# A minibinder for a bacterial PTS EIIA type-4 domain-containing protein

Our target was a bacterial PTS EIIA type-4 domain-containing protein, with this sequence: MAMKFQSVIETSKNMIKTIIVTHHTLADNLIGTAETIVGQCEHLTGIGIAENCDIETVRKRLVEMIKKFKKDGHKILILTDMFGGTPSNICLALYEPEKVEIVSGVNLPIVLKLASWRKEESQNLKEVAAKITECGRKNIFTAAEFLDL

We started from this 80-residue minibinder: SRLEELRDETLAAVDEDDYARARRASDELIRLGVERDDTRAVSILIGRMIAAAGDDPQLNALLRYVMKSLGRATLRKAAQ

Here is the predicted structure of the unmutated complex.
Amino acid sequence: MAMKFQSVIETSKNMIKTIIVTHHTLADNLIGTAETIVGQCEHLTGIGIAENCDIETVRKRLVEMIKKFKKDGHKILILTDMFGGTPSNICLALYEPEKVEIVSGVNLPIVLKLASWRKEESQNLKEVAAKITECGRKNIFTAAEFLDL
Amino acid sequence: SRLEELRDETLAAVDEDDYARARRASDELIRLGVERDDTRAVSILIGRMIAAAGDDPQLNALLRYVMKSLGRATLRKAAQ
């Protein structure tokens, strides 16, 4: 019997590390909210870019984090809040086919999906990115359309 | 609490591939939660199903059913 809801802390076995990079505190709030639903998520890391942040310090931290994850054999998925915002611009320069992928427009369903991503599921970065973007889009709708009002 | 028990029963039924029981438990969870103005347990259920569903057609069907049932029950109570 597969236990769909039992494995809250198996995330350390995933080959994909996820970094959520957003304006202000949005990244940490998304992770915290997802953790109240599915439990602690060690493969999710948040980086907030505050108005008074030293951008070069953030950039260097991000580059070093990705470098370490790649050395340890991980692929990296970066989630940003808004394409064209500072978080996205910093991360876009780090794109690397098959090793570093970037998804804009993060929402709670996307984070929930990644929080529960298991090692037995795909570890192909392109496939994971496609599935989480589908999840995010499928959970955006008007109440009138969804309920046939 | 009773709401938490119904949430956990729904999740357990899904893990056992007993979608008839899952639907019945979720129906009662929604009815009681809406009646009491306390939908926190069904909110957790929905979040857990979003996280787990992937391409599973039965779980996706239950997720959509629960979301629609909650929305409709909420609107019906508001109209009273």

All the structures and binding effects that follow were predicted by computation, and none was measured.

## Helices 1 and 3 of the binder

The first trial, D15L+D17Y+I50V, probably left the binder holding the target less tightly. The binder's D15 had touched the target's M3 and F5 and hydrogen-bonded to the K4 backbone. D17 had formed a salt bridge with K4, and I50 had rested against the target's P109. The variant could not be placed reliably, so although losing acids near a lysine was a plausible cause, no single substitution could be blamed. The starting sequence remained the working design.

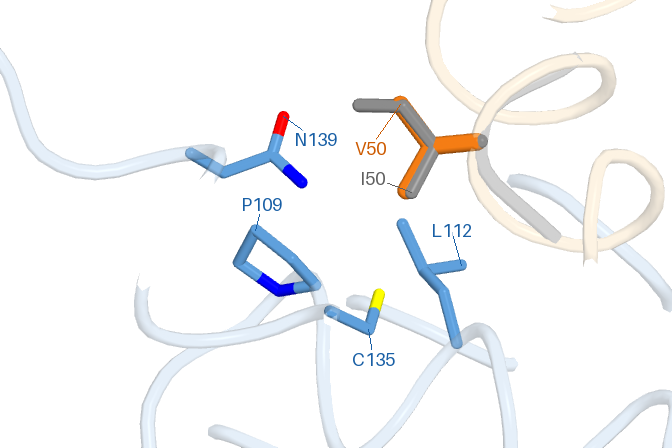
I50V, with the old side chain in gray, the new one in orange, and the target's P109, L112, C135 and N139 in blue. Here and below, any dashes link polar atoms that lie close in one sampled model; the description keeps to bonds found in a majority of the models.

With M49R present, the binder's predicted hold loosened sharply. The methionine had only grazed the target's F5, yet with arginine there was no trustworthy model of the complex. So slight a contact hardly explained so large a loss; perhaps the site could not accommodate a charge. M49 stayed.

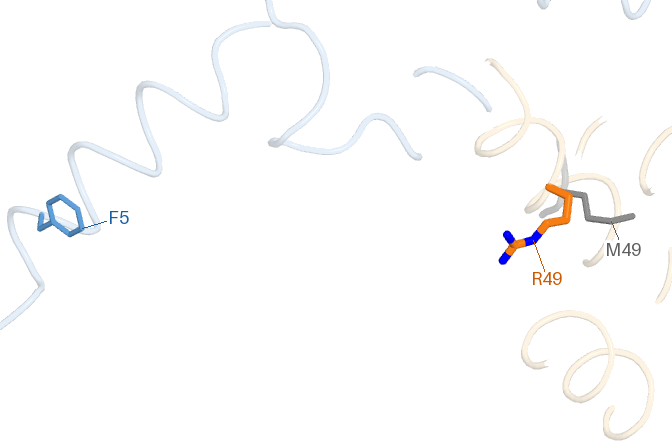
M49R beside the target's F5.

For predicted binding, I44R was harmful. The isoleucine had lain against the target's I37, one greasy side chain on another, and the variant had no dependable bound position. A long, charged side chain presumably suited that surface poorly, and I44 was retained.

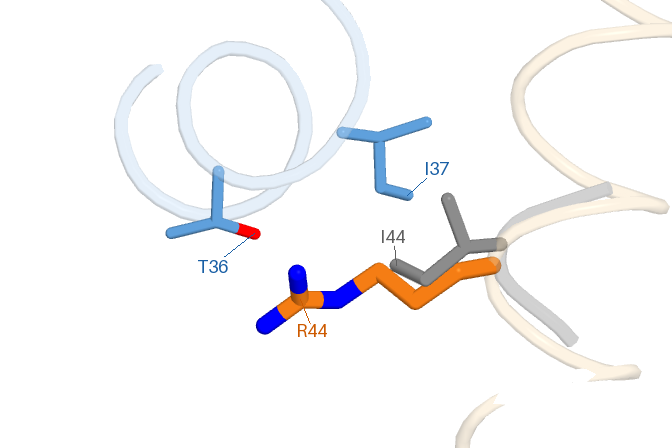
I44R with the target's T36 and I37.

The R48K variant showed essentially unchanged binding in the model. Arginine had contacted the target's F5, I37 and V38 and hydrogen-bonded to the F5 backbone. Lysine preserved only the packing against F5 and I37, and the binder's D15 lost touch with the target's M3. Those missing interactions apparently mattered little, but with nothing gained, R48 stayed.

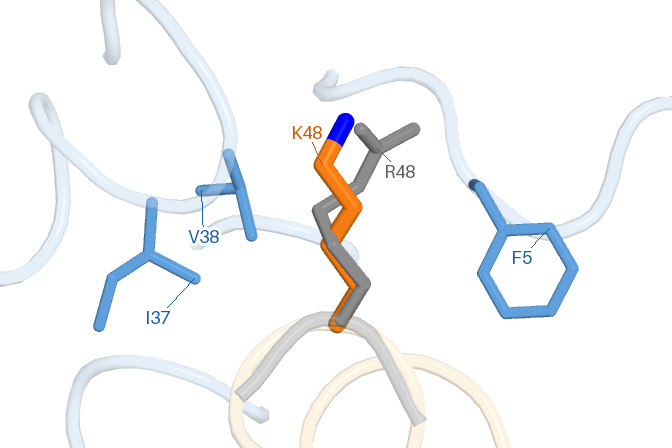
R48K among the target's F5, I37 and V38.

## Helix 3 and the loop that follows it

Judged against the working design, G54W conferred improved predicted binding. Glycine, having no side chain, had merely brushed the target's K113. Tryptophan lay against K113, K131 and I132 and hydrogen-bonded to S116 and the K113 backbone. The backbones of the binder's I50 and A53 also gained hydrogen bonds to K113, while A51 lost its own.

Why might a ring suit lysines? Below its charged tip, a lysine is a stretch of hydrocarbon, and tryptophan offers both a broad face to cover it and an NH for hydrogen bonding. G54W entered the working design.

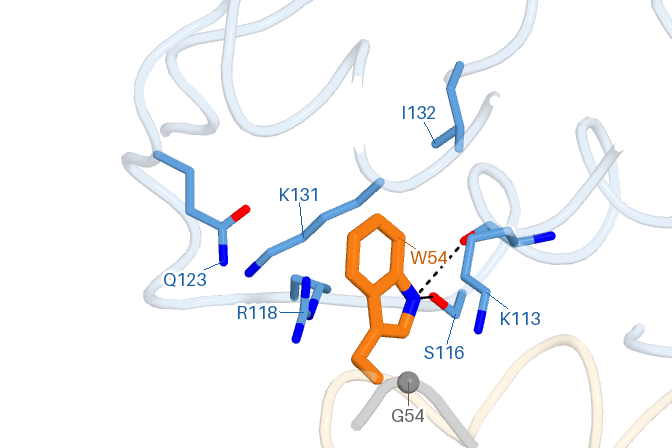
G54W with the target's K113, S116, K131 and I132.

D56K probably weakened the binder's grip. The aspartate had formed a salt bridge with the target's K4, whereas lysine found no lasting partner. The binder's D15 also lost its contacts with the target's K4 and F5, and A52 its contact with K4. Reversing the charge seemed to unsettle this whole corner, so D56 stayed.

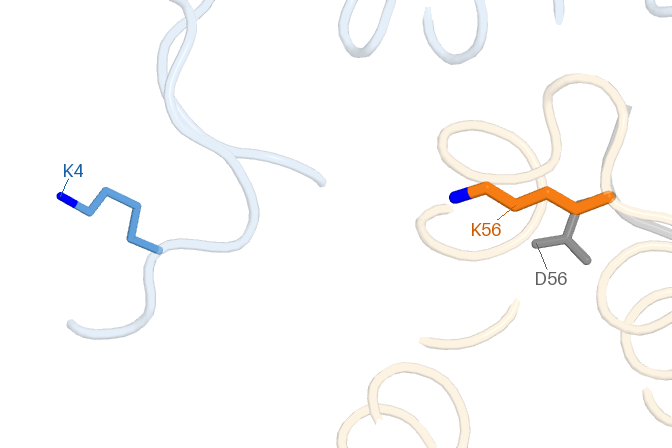
D56K beside the target's K4.

With R48V in place, the predicted hold stayed about the same. In the current model, arginine touched the target's F5 and I37 and hydrogen-bonded to the I37 backbone; valine reached only F5. A few neighbouring contacts went too, including the bond from the binder's W54 to the target's K113 backbone. Evidently neither length nor charge was essential at position 48, though R48 was kept.

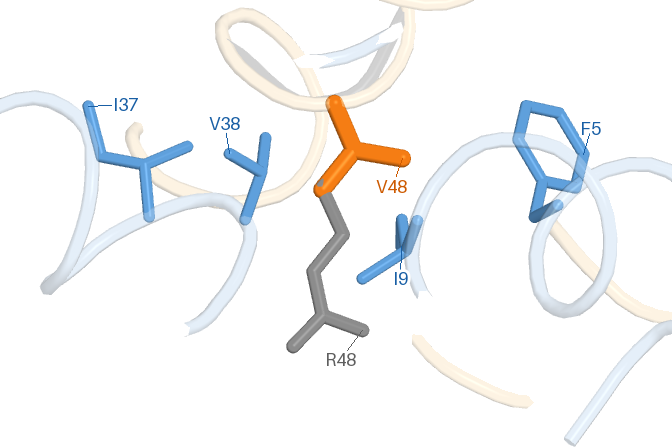
R48V with the target's F5, I9, I37 and V38.

For binding, R48H+L59I+K68N was predicted to be detrimental. Histidine hydrogen-bonded to the backbones of the target's F5 and I37 and touched F5 and V38. But position 59 gave up F5 for a glancing contact with the target's K4, and position 68 kept the target's F146 while losing L147. The lost hydrophobic packing may have outweighed the new bonding, although the substitutions could not be separated. None was carried forward.

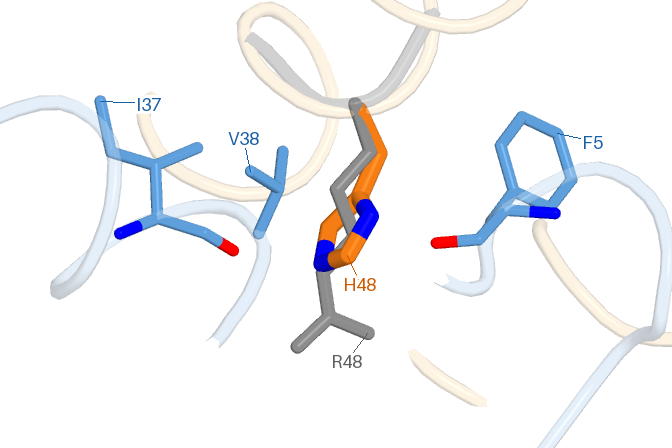
R48H with the target's F5, I37 and V38.

## Helix 4, helix 1 and the loop

The N60E variant showed better predicted binding. Asparagine had made no persistent contact with the target, while glutamate, longer and negatively charged, formed a salt bridge with the target's K138. That new pairing was the natural explanation, and N60E joined G54W in the working design.

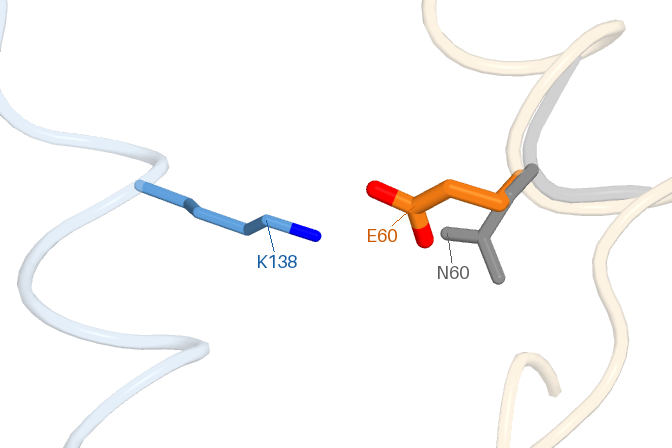
N60E beside the target's K138.

Compared with that design, L11H+V14I+R72N conferred diminished predicted binding. Positions 11 and 14 still met the target's F5. Position 72, previously just skimming the target's L147 and D148, now skimmed only L147. Elsewhere, the binder's I44 and L59 lost contact with the target's I37 and F5, respectively. These modest shifts pointed to no clear cause, and all three substitutions were dropped.

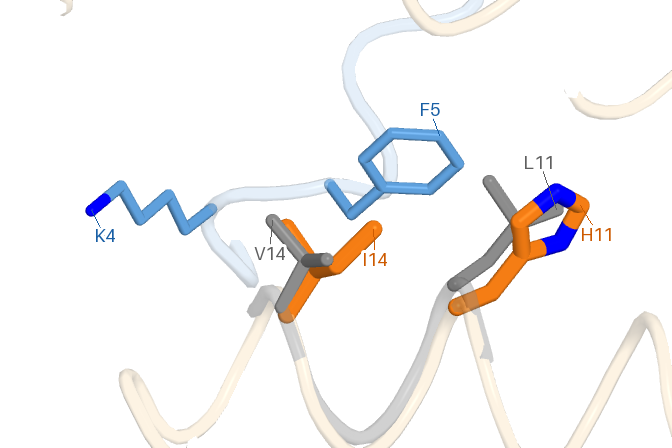
V14I and L11H near the target's K4 and F5.

E60Q probably left the binder less firmly attached. Notice how clean this comparison was: glutamine has nearly the shape of glutamate, without the charge. The salt bridge to the target's K138 vanished, and the binder's I44 slipped off the target's I37. A new bridge from the binder's R72 to the target's D148 did not compensate. Charge, more than reach, appeared to matter at position 60, and E60 stayed.

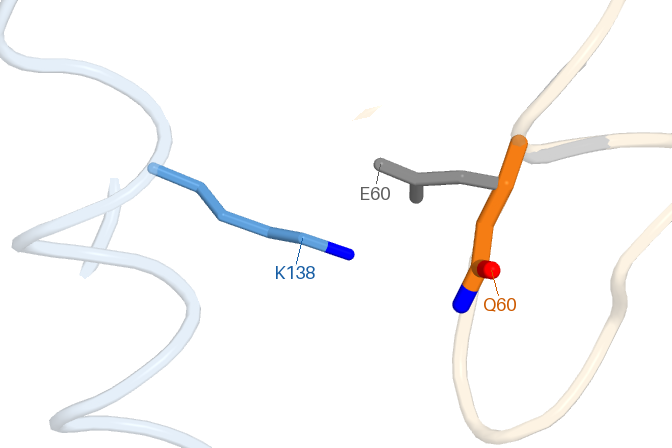
E60Q beside the target's K138.

With the reversion W54G, the modelled hold loosened. Tryptophan had been contacting the target's K113, W117, E121, K131 and I132 and hydrogen-bonding to the K113 backbone; glycine scarcely reached K113. The binder's D17 regained its salt bridge to the target's K4, and R48 its bond to the F5 backbone, but these apparently could not replace the ring. W54 remained.

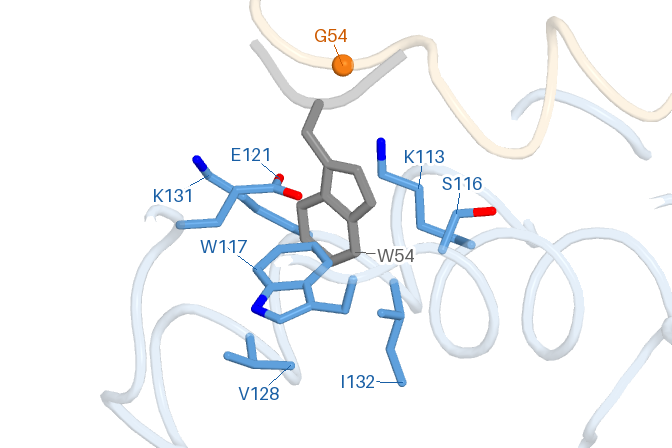
W54G with the target's K113, W117, E121, K131 and I132.

## Across the binder's contact face

For predicted binding, G47A+A53L+D55L was severely harmful. G47 had sat just within reach of the target's I37 and L112, and the A53 backbone had hydrogen-bonded to the target's K113. D55 had paired with the target's K131, though it also lay near the like-charged E121. The variant yielded no credible complex. Crowding at the small residues or loss of the salt bridge could each have contributed, and the set was discarded.

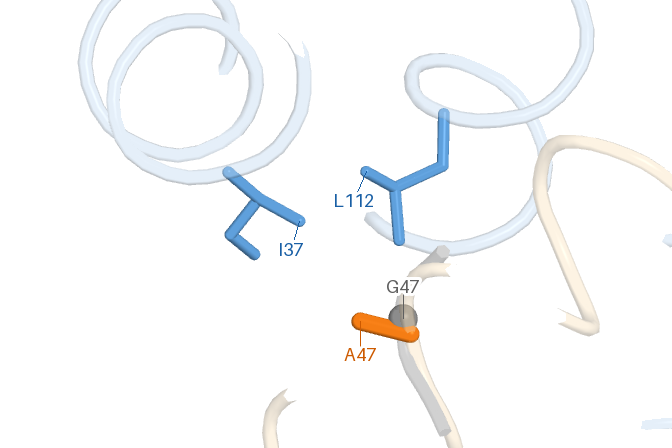
G47A near the target's I37 and L112.

The M49F variant showed about the same computed binding. Phenylalanine made fuller contact with the target's F5 than methionine had, but the binder's L59 lost its own contact there, perhaps an even trade. Recall how badly arginine had fared: this position seemed to accept another nonpolar side chain far more readily than a positive one. M49 was kept.

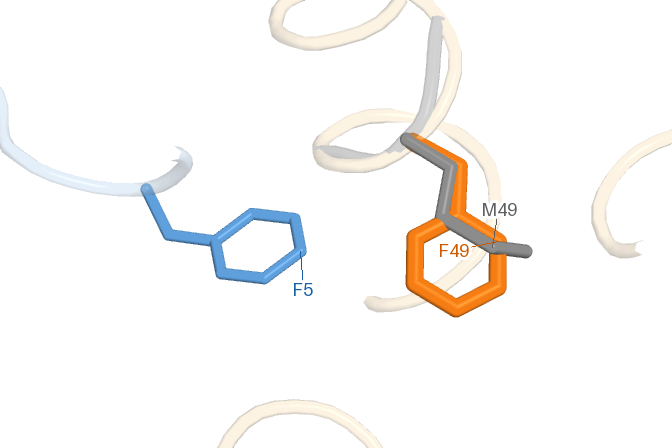
M49F beside the target's F5.

Set against the working design, L11E+R40E+R64W conferred stronger predicted binding. Position 11 still touched the target's F5, and position 40 had no regular partner before or after. At position 64, arginine had met the target's F146, while tryptophan covered both F146 and K138. The binder's M49 also settled against the target's F5, as I44 and L59 lost their contacts.

Another ring against a lysine was an appealing explanation. Yet the set also made the binder more negative, which could have suited this lysine-rich surface, so no one substitution earned the credit. All three were carried forward.

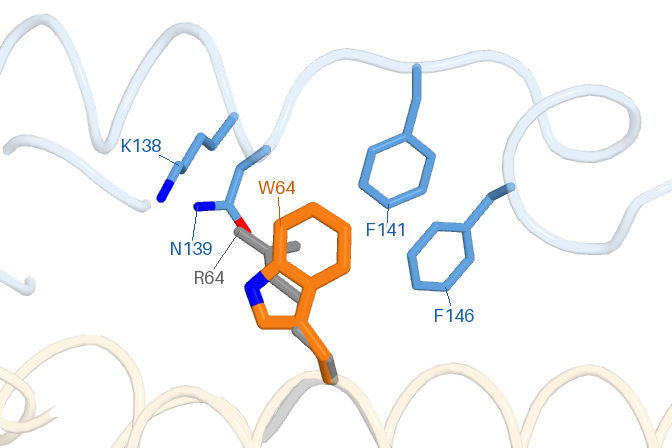
R64W with the target's K138, N139, F141 and F146.

E11L+W54G+E60N probably left the binder holding on far less tightly. Leucine met the target's F5 just as glutamate had. Glycine, however, surrendered the tryptophan's packing against the target's K113, W117, K131 and I132, and asparagine offered the target's K138 a hydrogen bond in place of a salt bridge. The drop agreed with the earlier single substitutions at positions 54 and 60, while the share due to E11L was unknown. The working design was unchanged.

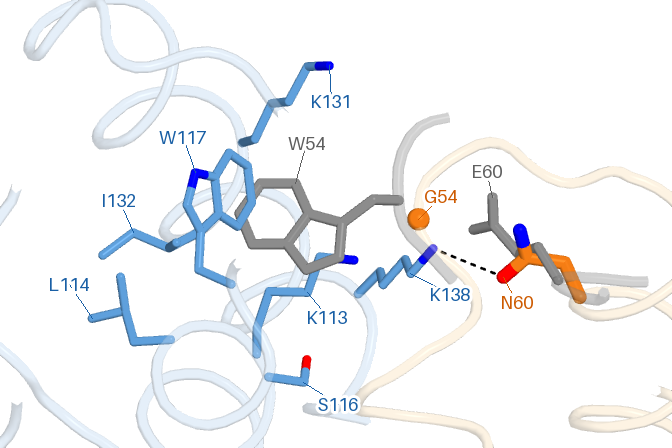
W54G and E60N with the target's K113, W117, K131, I132 and K138.

With Y19Q+K68V+R72K present, the predicted grip slackened. Position 19 lost a faint contact with the target's K4, and position 72 lost one with the target's D148. Valine at 68 kept the target's F146 but no longer reached L147, just as asparagine had failed to. That suggested a need for length, though neither substitution at 68 was tried alone. This set was left behind.

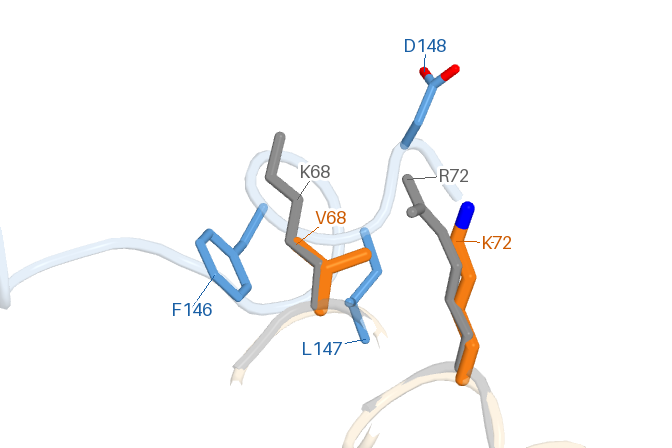
K68V and R72K with the target's F146, L147 and D148.

## The whole interface

The best design overall carried L11E+R40E+G54W+N60E+R64W. It was predicted to bind far better than the starting design, with a confidently modelled interface.

Here is its sequence: SRLEELRDETEAAVDEDDYARARRASDELIRLGVERDDTEAVSILIGRMIAAAWDDPQLEALLWYVMKSLGRATLRKAAQ

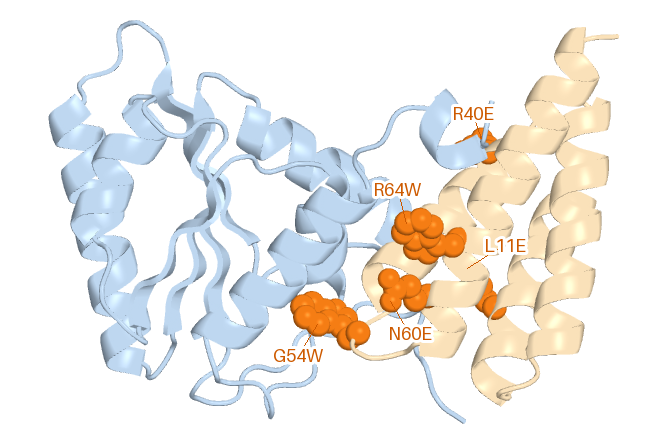
The final complex, with the target in pale blue, the binder in pale orange, and side chains that differ from the start as orange spheres.

So what did this target want? Above all, the predictions favored a large aromatic at binder position 54, where tryptophan covered the target's K113, W117, K131 and I132, and acids at 56 and 60, facing the target's K4 and K138. Single substitutions supported each of these. D55, paired with the target's K131, and W64, against its K138 and F146, fitted the same themes, but their evidence came only from combinations.

Around those anchors, the favored design covered the target's hydrophobic patches. The binder's E11, V14, R48, M49 and A52 surrounded the target's F5, while I50 and A51 met its P109 and L112 patch. On helix 4, the long side chains of M67, K68 and L75 lay along the target's F141, F146, L147 and L149. Position 48 was forgiving, accepting lysine or valine, and position 49 tolerated phenylalanine.

The predictions argued against arginine at 44 or 49, glycine at 54, and neutralizing or reversing the acids that faced the target's lysines. More tentatively, they favored keeping positions 47 and 53 small and position 68 long.